User: The target is an aryl-sulfate sulfotransferase from Alphaproteobacteria, possibly just one domain of it: MSSLVLRNVTIAGHRTSVRLEPSLWQALEEICNREETDLNDLCSEIAGRPRRGGFTSALREFIVSYYRGMAGGVTRNSAMALR
The starting binder is a nanobody: EVQLVESGGGLVQPGGSLRLSCAASGRTDSIKAMAWFRQAPGQEREFVAGITVLTGYTLYADSVRGRFTNSRDNSKNTLYLQMNSLRAEDTAVYYCAAIRRGKSSDLSRPEEYDYWGQGTLVTVSS

In silico complex, binder last:
């Protein structure tokens, strides 16, 4: 059974289909709201970076890296916790 | 409001190197992207290199790719441009610019940029 949700995003003027778990779509929406950017711009930036895997893998890695960095950068008392 | 102050310009020989800095101050948390542009006498302002804050995506003009390196120090809100293998045609006033959050970003278009520095002169001459 697939838990993936398909959405279209626009990358450099082209529609691209992306499949992600609902929780990851929610994470991307939260990131976009917090950083005041839109999903197409975010996806275009990630797609434009050098990578070794597929685009969806790069999105998942970005989401993990964002929250790991936020926890280390946000909490004034636990900067050491994210080393 | 954001203020951008460039430094590091000067006179250098062809083949030489120079490092420009752009210090951002004010509401720097509102910056989505930063870039370098340059303008030679009698020419329009030309995109050199840009970087996005959130993802670190970096774009270079073809004329500088492989010779210039754009980087940003998040802790100091400072954008750097390392310029290597300089040529006479790199002579220009170099401007730092920034795009505020909430805007679509085409890094290469100067009309996308809300904040501009006053510029720093780079002269490449033997």
């Amino acid at each position: 059974m697939s838990s993936l949700v398909l959405r279209n995003v626009t990358i450099a003027g082209h529609r691209t289909s992306v499949r992600l778990e609902p929780s990851l779509w929610q994470a991307l929406e939260e990131i976009c709201n917090r950083e005041e950017t839109d999903l197409n711009d975010l996806c275009s930036e990630i797609a434009g970076r050098p990578r070794r895997g597929g685009f969806t893998s790069a999105l998942r890695e970005f989401i993990v890296s964002y929250y790991r960095g936020m926890a280390g950068g946000v909490t004034r008392n636990s900067a050491m916790a994210l080393r | 409001e954001v203020q951008l102050v460039e430094s590091g310009g000067g006179l250098v020989q062809p083949g030489g190197s120079l490092r420009l800095s752009c210090a951002a101050s004010g509401r720097t948390d509102s910056i989505k992207a930063m870039a370098w542009f340059r303008q030679a006498p009698g020419q329009e302002r030309e995109f050199v290199a840009g970087i996005t804050v959130l993802t670190g995506y970096t774009l270079y003009a073809d004329s500088v790719r492989g010779r210039f390196t754009n980087s940003r120090d998040n802790s100091k809100n400072t954008l750097y441009l390392q310029m290597n293998s300089l040529r006479a045609e790199d002579t220009a006033v170099y401007y730092c610019a920034a795009i505020r959050r909430g805007k679509s970003s085409d890094l290469s278009r100067p009309e996308e940029y809300d904040y501009w520095g006053q510029g720093t002169l780079v002269t490449v001459s033997s």
Where do they meet?

Model: The site spans helical target residues E35, D41, L42, E45, I46, G48, F62 and Y66, plus loop residues E36, T37 and R49. It mixes acidic and hydrophobic side chains, and the binder approaches mainly with CDR2 and CDR3. Numbering is sequential along each chain, not by an antibody scheme. All structures and binding effects here are computed, not measured.

User: Binder K32, in CDR1, only grazes target T37. What does K32A do?

Model: It is predicted to destabilize the complex strongly, and no reliable pose emerges. So light a contact hardly explains this, but the lysine's charge may matter near an acidic surface.

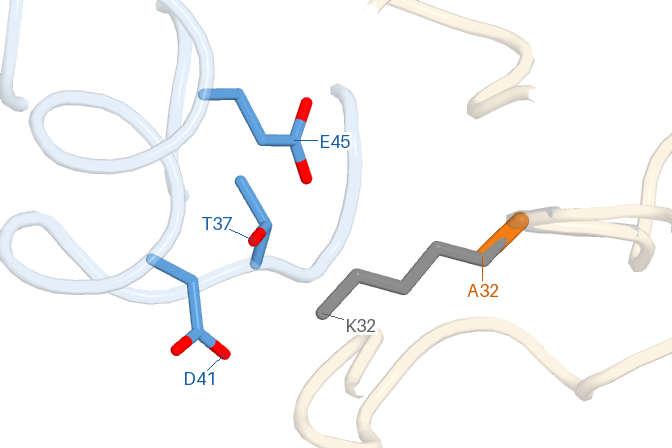
K32A near target T37, D41 and E45, with the old side chain gray, the new one orange and target residues blue. In every panel, a dashed line is a polar contact in that particular model; the text counts only contacts that most of the models share.

User: Binder S105, in CDR3, has no lasting contact with the target. What about S105T?

Model: The calculation is essentially indifferent. Threonine brushes target E45, apparently too lightly to matter, and the starting design stays.

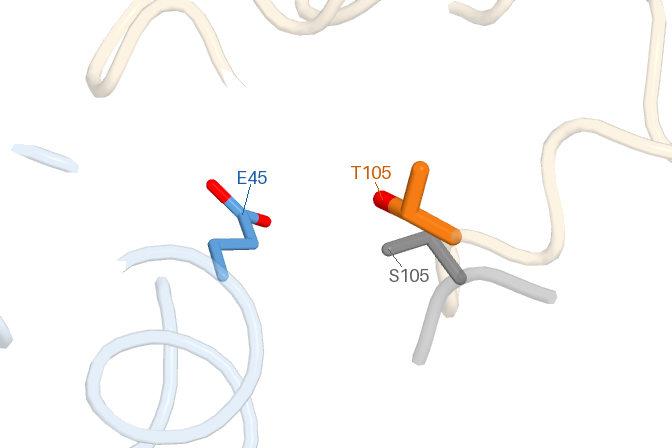
S105T beside target E45.

User: Binder T52, in CDR2, hydrogen-bonds to and rests against target E45. Binder R101, in CDR3, salt-bridges to target E35 and hydrogen-bonds to the R34 backbone. What if T52V and R101L come together?

Model: The pair is strongly disfavored by the calculation, leaving no dependable pose. Both changes remove polar groups facing glutamates, so either could be responsible.

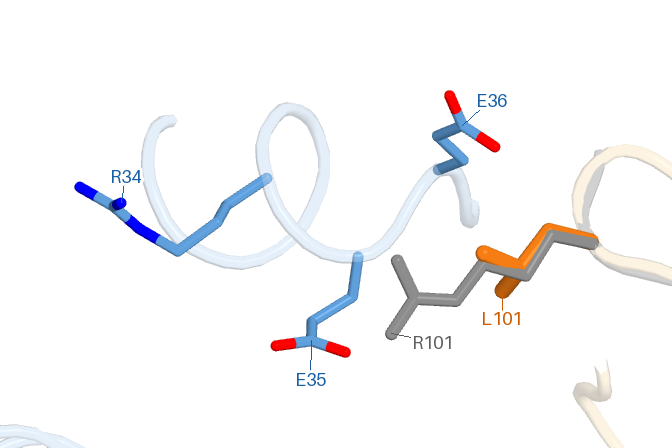
R101L near target R34, E35 and E36.

User: Binder T55, in CDR2, hydrogen-bonds to target E45, lies against E45, I46 and F62, and makes a backbone hydrogen bond to R49. Binder S104, in CDR3, has no regular partner. How does T55R with R101K and S104K fare?

Model: This variant is predicted to destabilize the complex greatly, and its placement is uncertain. Arginine may be too large for the threonine's niche, though the three changes cannot be separated here.

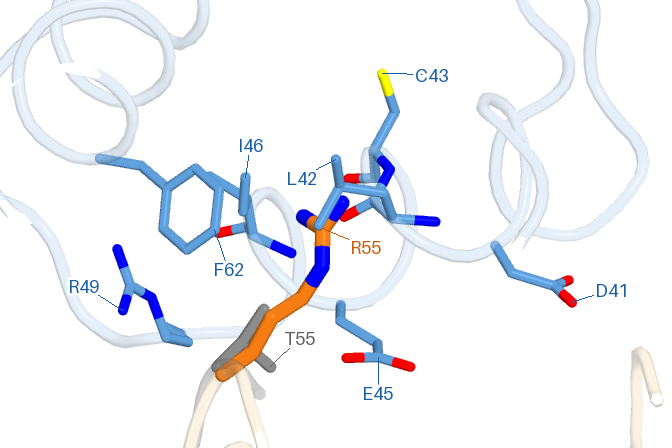
T55R among target residues including E45, I46, R49 and F62.

User: And T55Q alone, at that same spot against target E45, I46 and F62?

Model: The calculation disfavors it heavily and finds no trustworthy pose. Glutamine can still form hydrogen bonds, so its extra length is the likelier problem.

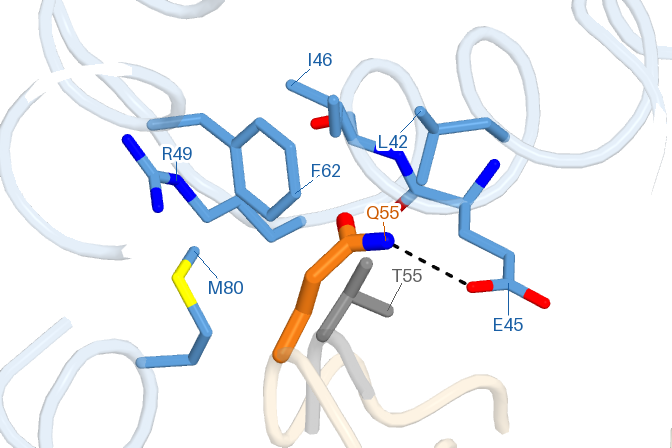
T55Q near target E45, I46, R49 and F62.

User: Binder L54, in CDR2, nestles against target E35, L42, F62 and Y66. What about L54A with R101Y, replacing the arginine that pairs with E35?

Model: Together they are strongly disfavored, with no convincing pose. Alanine would cover less hydrophobic surface and tyrosine cannot form the salt bridge; either loss could account for it.

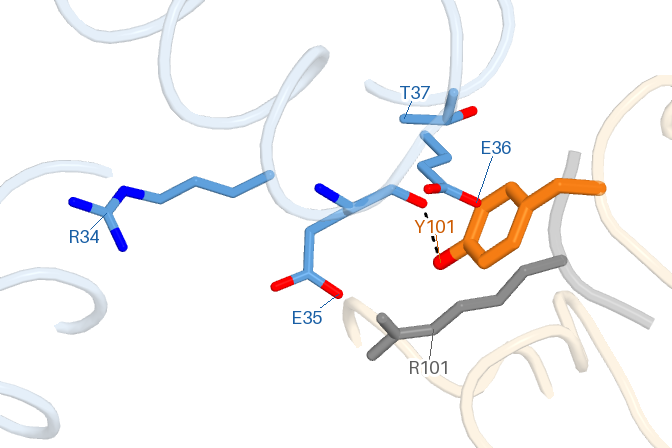
R101Y near target R34, E35, E36 and T37.

User: Binder G102, in CDR3, just skims target E36. What happens with G102A?

Model: It is predicted to destabilize the complex. The binder shifts, alanine makes no lasting contact, and binder R101 loses its bonds to target R34 and E35, while binder K32 pairs with E35 instead. The loop may need glycine's flexibility to position its neighbor.

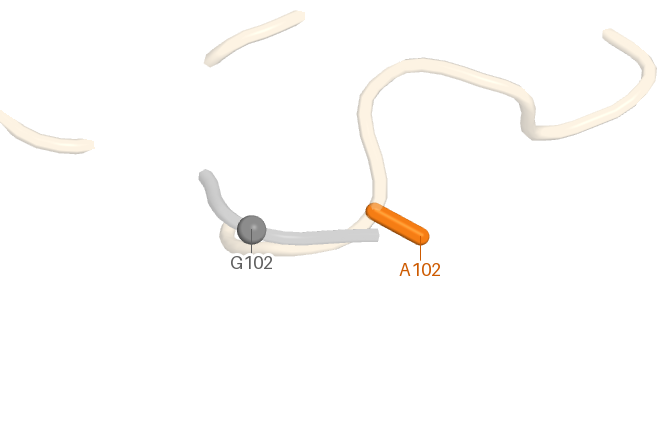
G102A, with no target residue close enough to draw.

User: What about L54F, where the leucine meets target L42, F62 and Y66?

Model: The calculation strongly disfavors it and cannot place the binder with confidence. Phenylalanine is also hydrophobic, which suggests that this patch selects for size and shape too.

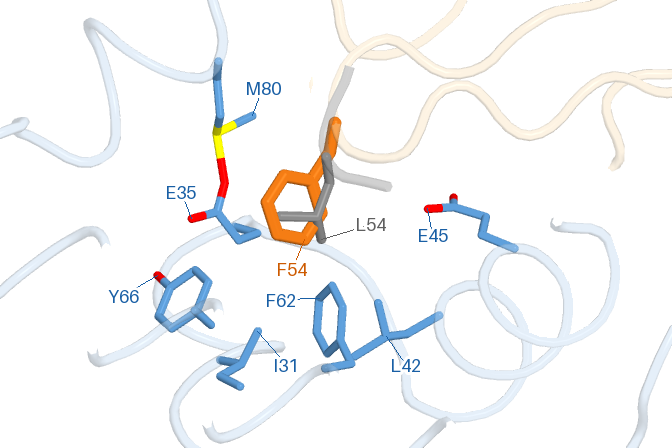
L54F among target residues including E35, L42, F62 and Y66.

User: Binder Y57, in CDR2, lies across target E45, G48 and R49. Suppose Y57I accompanies L54F?

Model: A large destabilization is predicted, again without a reliable pose. L54F does that alone, so this says little about isoleucine beyond its offering no rescue.

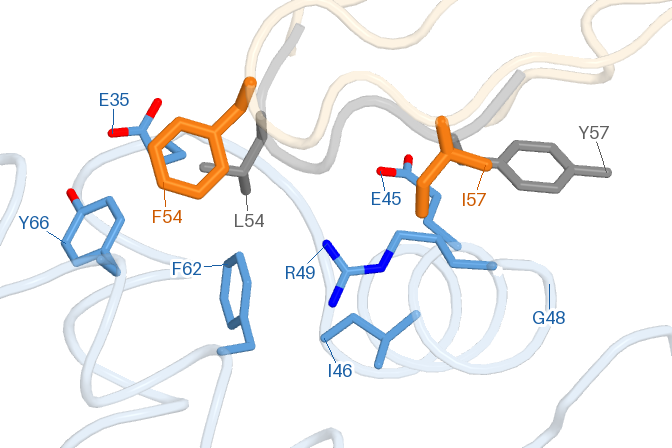
L54F and Y57I near target E45, G48, R49, F62 and Y66.

User: What about R101K by itself, where arginine holds target E35 and the R34 backbone?

Model: It is predicted to stabilize the complex and becomes the best design so far. The pose shifts, and lysine keeps the E35 salt bridge, drops the R34 bond and leans against target E36. Its slimmer tip may suit these glutamates better while preserving the charge. Later variants carry R101K.

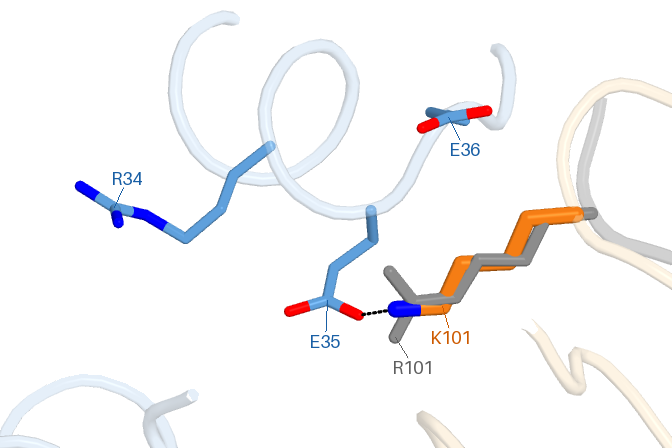
R101K beside target R34, E35 and E36.

User: Binder S105 still has no consistent partner. What does S105G do?

Model: The prediction is about unchanged. Glycine makes no lasting contact either, so the serine side chain seems dispensable. The change is not kept.

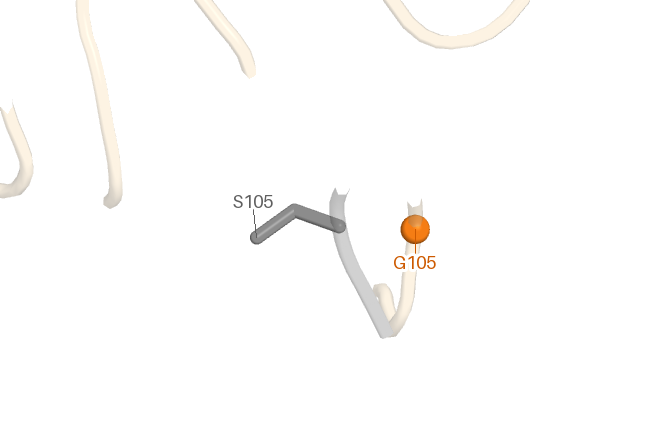
S105G, with no target residue within drawing range.

User: Binder S104 now hydrogen-bonds to target D41, binder Y57 rests on target E45 and G48, and binder D29, in CDR1, has no stable contact. What about D29E, Y57F and S104A?

Model: The combination is disfavored by the calculation. Phenylalanine keeps the tyrosine's packing and E29 finds no partner, while alanine loses the D41 bond. That loss is a plausible cause, but it is not isolated.

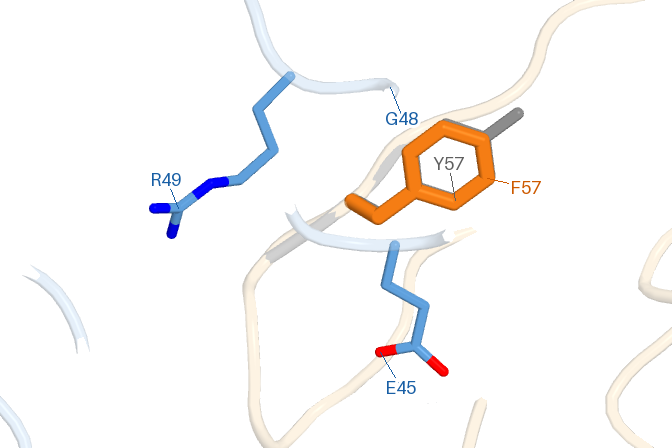
Y57F against target E45, G48 and R49.

User: Binder V53, in CDR2, has no regular target contact. What if V53L joins Y57R and S104G, replacing the ring on target G48 and the hydroxyl on D41?

Model: These changes are predicted to destabilize the complex severely, and no credible pose results. Losing the ring or the hydroxyl could matter, as could extra bulk at position 53.

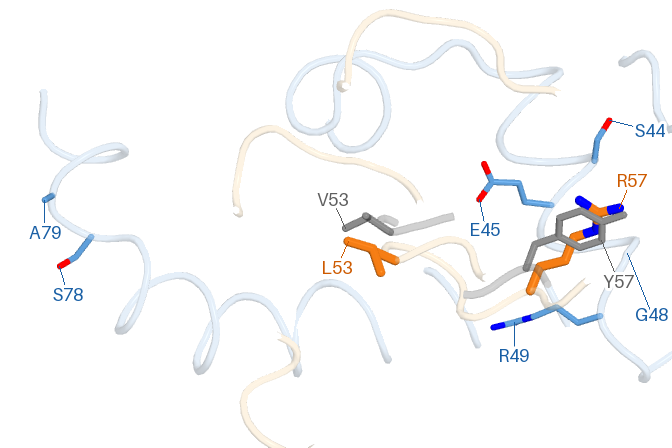
Y57R and V53L near target residues including E45, G48 and R49.

User: And Y57H alone, where tyrosine covers target E45 and G48?

Model: It is strongly disfavored. Histidine nevertheless touches both residues and adds a hydrogen bond to the G48 backbone, so the contacts do not explain the result. Perhaps a smaller, more polar ring covers this surface less well.

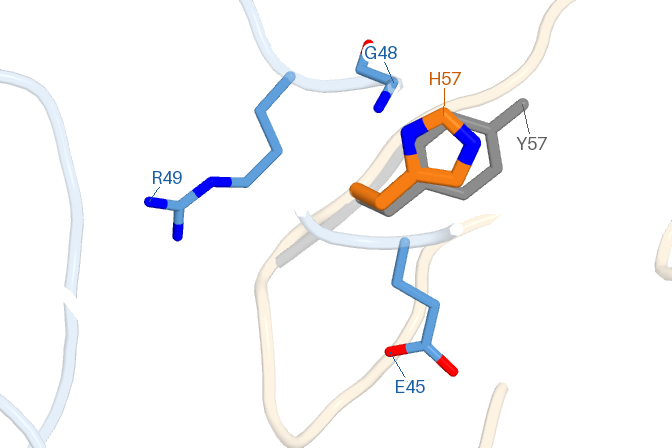
Y57H against target E45, G48 and R49.

User: Binder T55 still bonds to target E45 and R49 and touches F62. How does T55L fare?

Model: The calculation disfavors it sharply, with no dependable pose. Leucine lacks the hydroxyl for E45 and, like glutamine and arginine, is bigger than threonine. This niche appears to need something small.

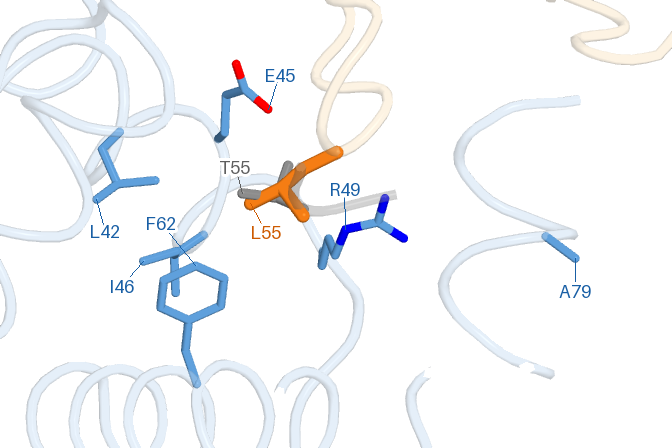
T55L near target L42, E45, I46, R49 and F62.

User: What about G102R, replacing the glycine that brushes target E36?

Model: It is predicted to destabilize the complex. Arginine forms a salt bridge with target E45, but the binder moves and its K101 loses target E35 and E36. As with alanine, a side chain here seems to dislodge the neighboring residue.

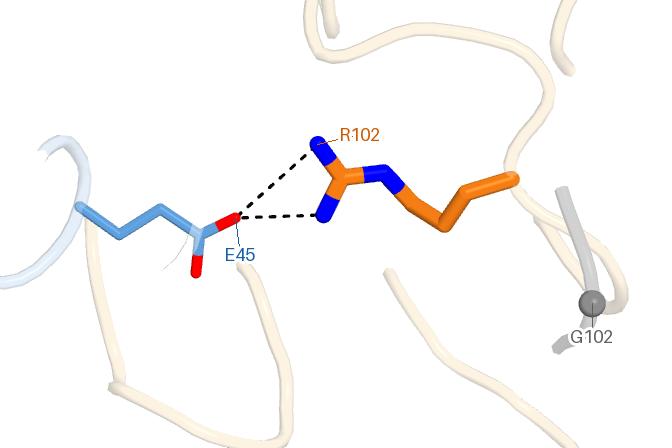
G102R with target E45.

User: Binder T52 both presses on and hydrogen-bonds to target E45. What does T52I do?

Model: It is heavily disfavored, and the binder has no well-defined placement. Like valine in the earlier pair, isoleucine cannot donate a hydrogen bond to the carboxylate, which probably matters.

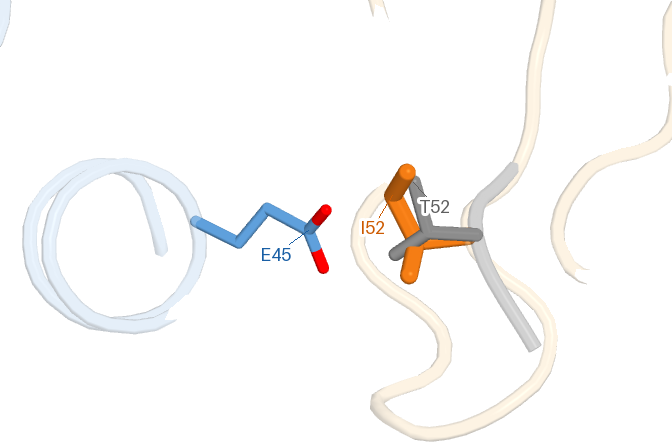
T52I beside target E45.

User: And T52S at that E45 contact, together with S105G, where the serine has no partner?

Model: The pair is favored by the calculation and becomes the best design so far, with both changes kept. Binder S52 retains the E45 hydrogen bond without the packing, G105 grazes target D41, and Y57 regains contact with target R49. Since S105G alone is neutral, T52S is the likelier contributor, perhaps because losing a methyl lets CDR2 settle.

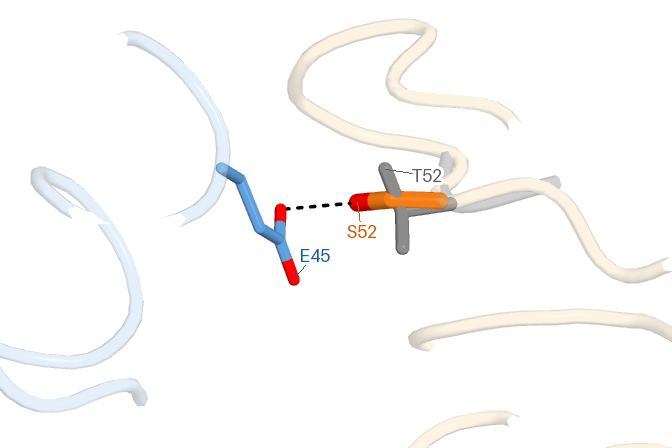
T52S beside target E45.

User: Binder K32 lightly touches target T37 and D41, while binder I99 and P110, in CDR3, make no lasting contact. What about K32R, I99R and P110K?

Model: This variant is predicted to stabilize the complex, and all three changes are kept. The pose shifts, and R32 hydrogen-bonds to target T37 and salt-bridges to E45. R99 and K110 find no steady partner, though their charge may complement the acidic site. The arginine at 32 offers the most direct explanation, but no variant isolates it.

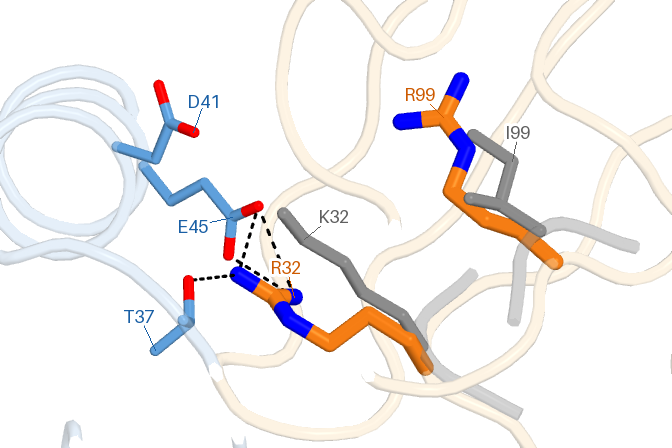
K32R and I99R near target T37, D41 and E45.

User: Which design is best overall?

Model: That last variant, carrying K32R, T52S, I99R, R101K, S105G and P110K. It is strongly favored over the start, and its interface is predicted with confidence.
Its sequence is: EVQLVESGGGLVQPGGSLRLSCAASGRTDSIRAMAWFRQAPGQEREFVAGISVLTGYTLYADSVRGRFTNSRDNSKNTLYLQMNSLRAEDTAVYYCAARRKGKSGDLSRKEEYDYWGQGTLVTVSS

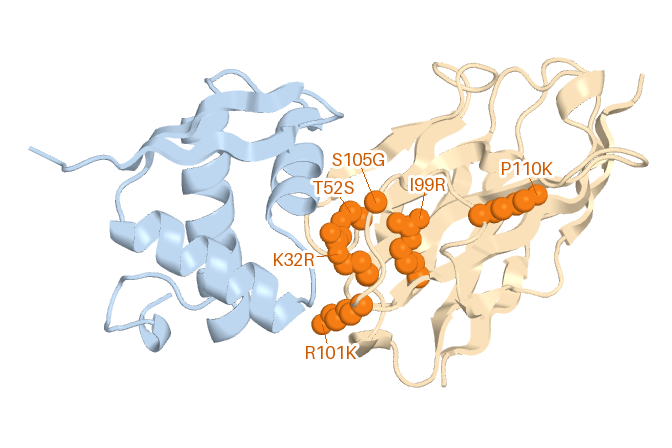
The whole final complex, with the target pale blue, the binder pale orange and side chains that differ from the start as orange spheres.

User: What does this target want from a binder?

Model: The predictions favor a closely fitted CDR2 flanked by positive charges. Target E45 is the polar hub, accepting hydrogen bonds from small hydroxyl side chains at binder 52 and 55 and a salt bridge from R32. Leucine at binder 54 fits against target L42, F62 and Y66, and tyrosine at 57 covers G48 and R49.

In CDR3, they favor lysine at 101 for target E35 and glycine at 102, whose backbone hydrogen-bonds to that of E36 in the final model. Binder S104 and the backbone of G105 engage target D41.

The calculations argue against extra bulk at 54 or 55, hydrophobic replacements at 52, histidine at 57, alanine at 32 and a side chain at 102. A new hydrogen bond or salt bridge does not guarantee a better prediction, especially when it displaces existing contacts.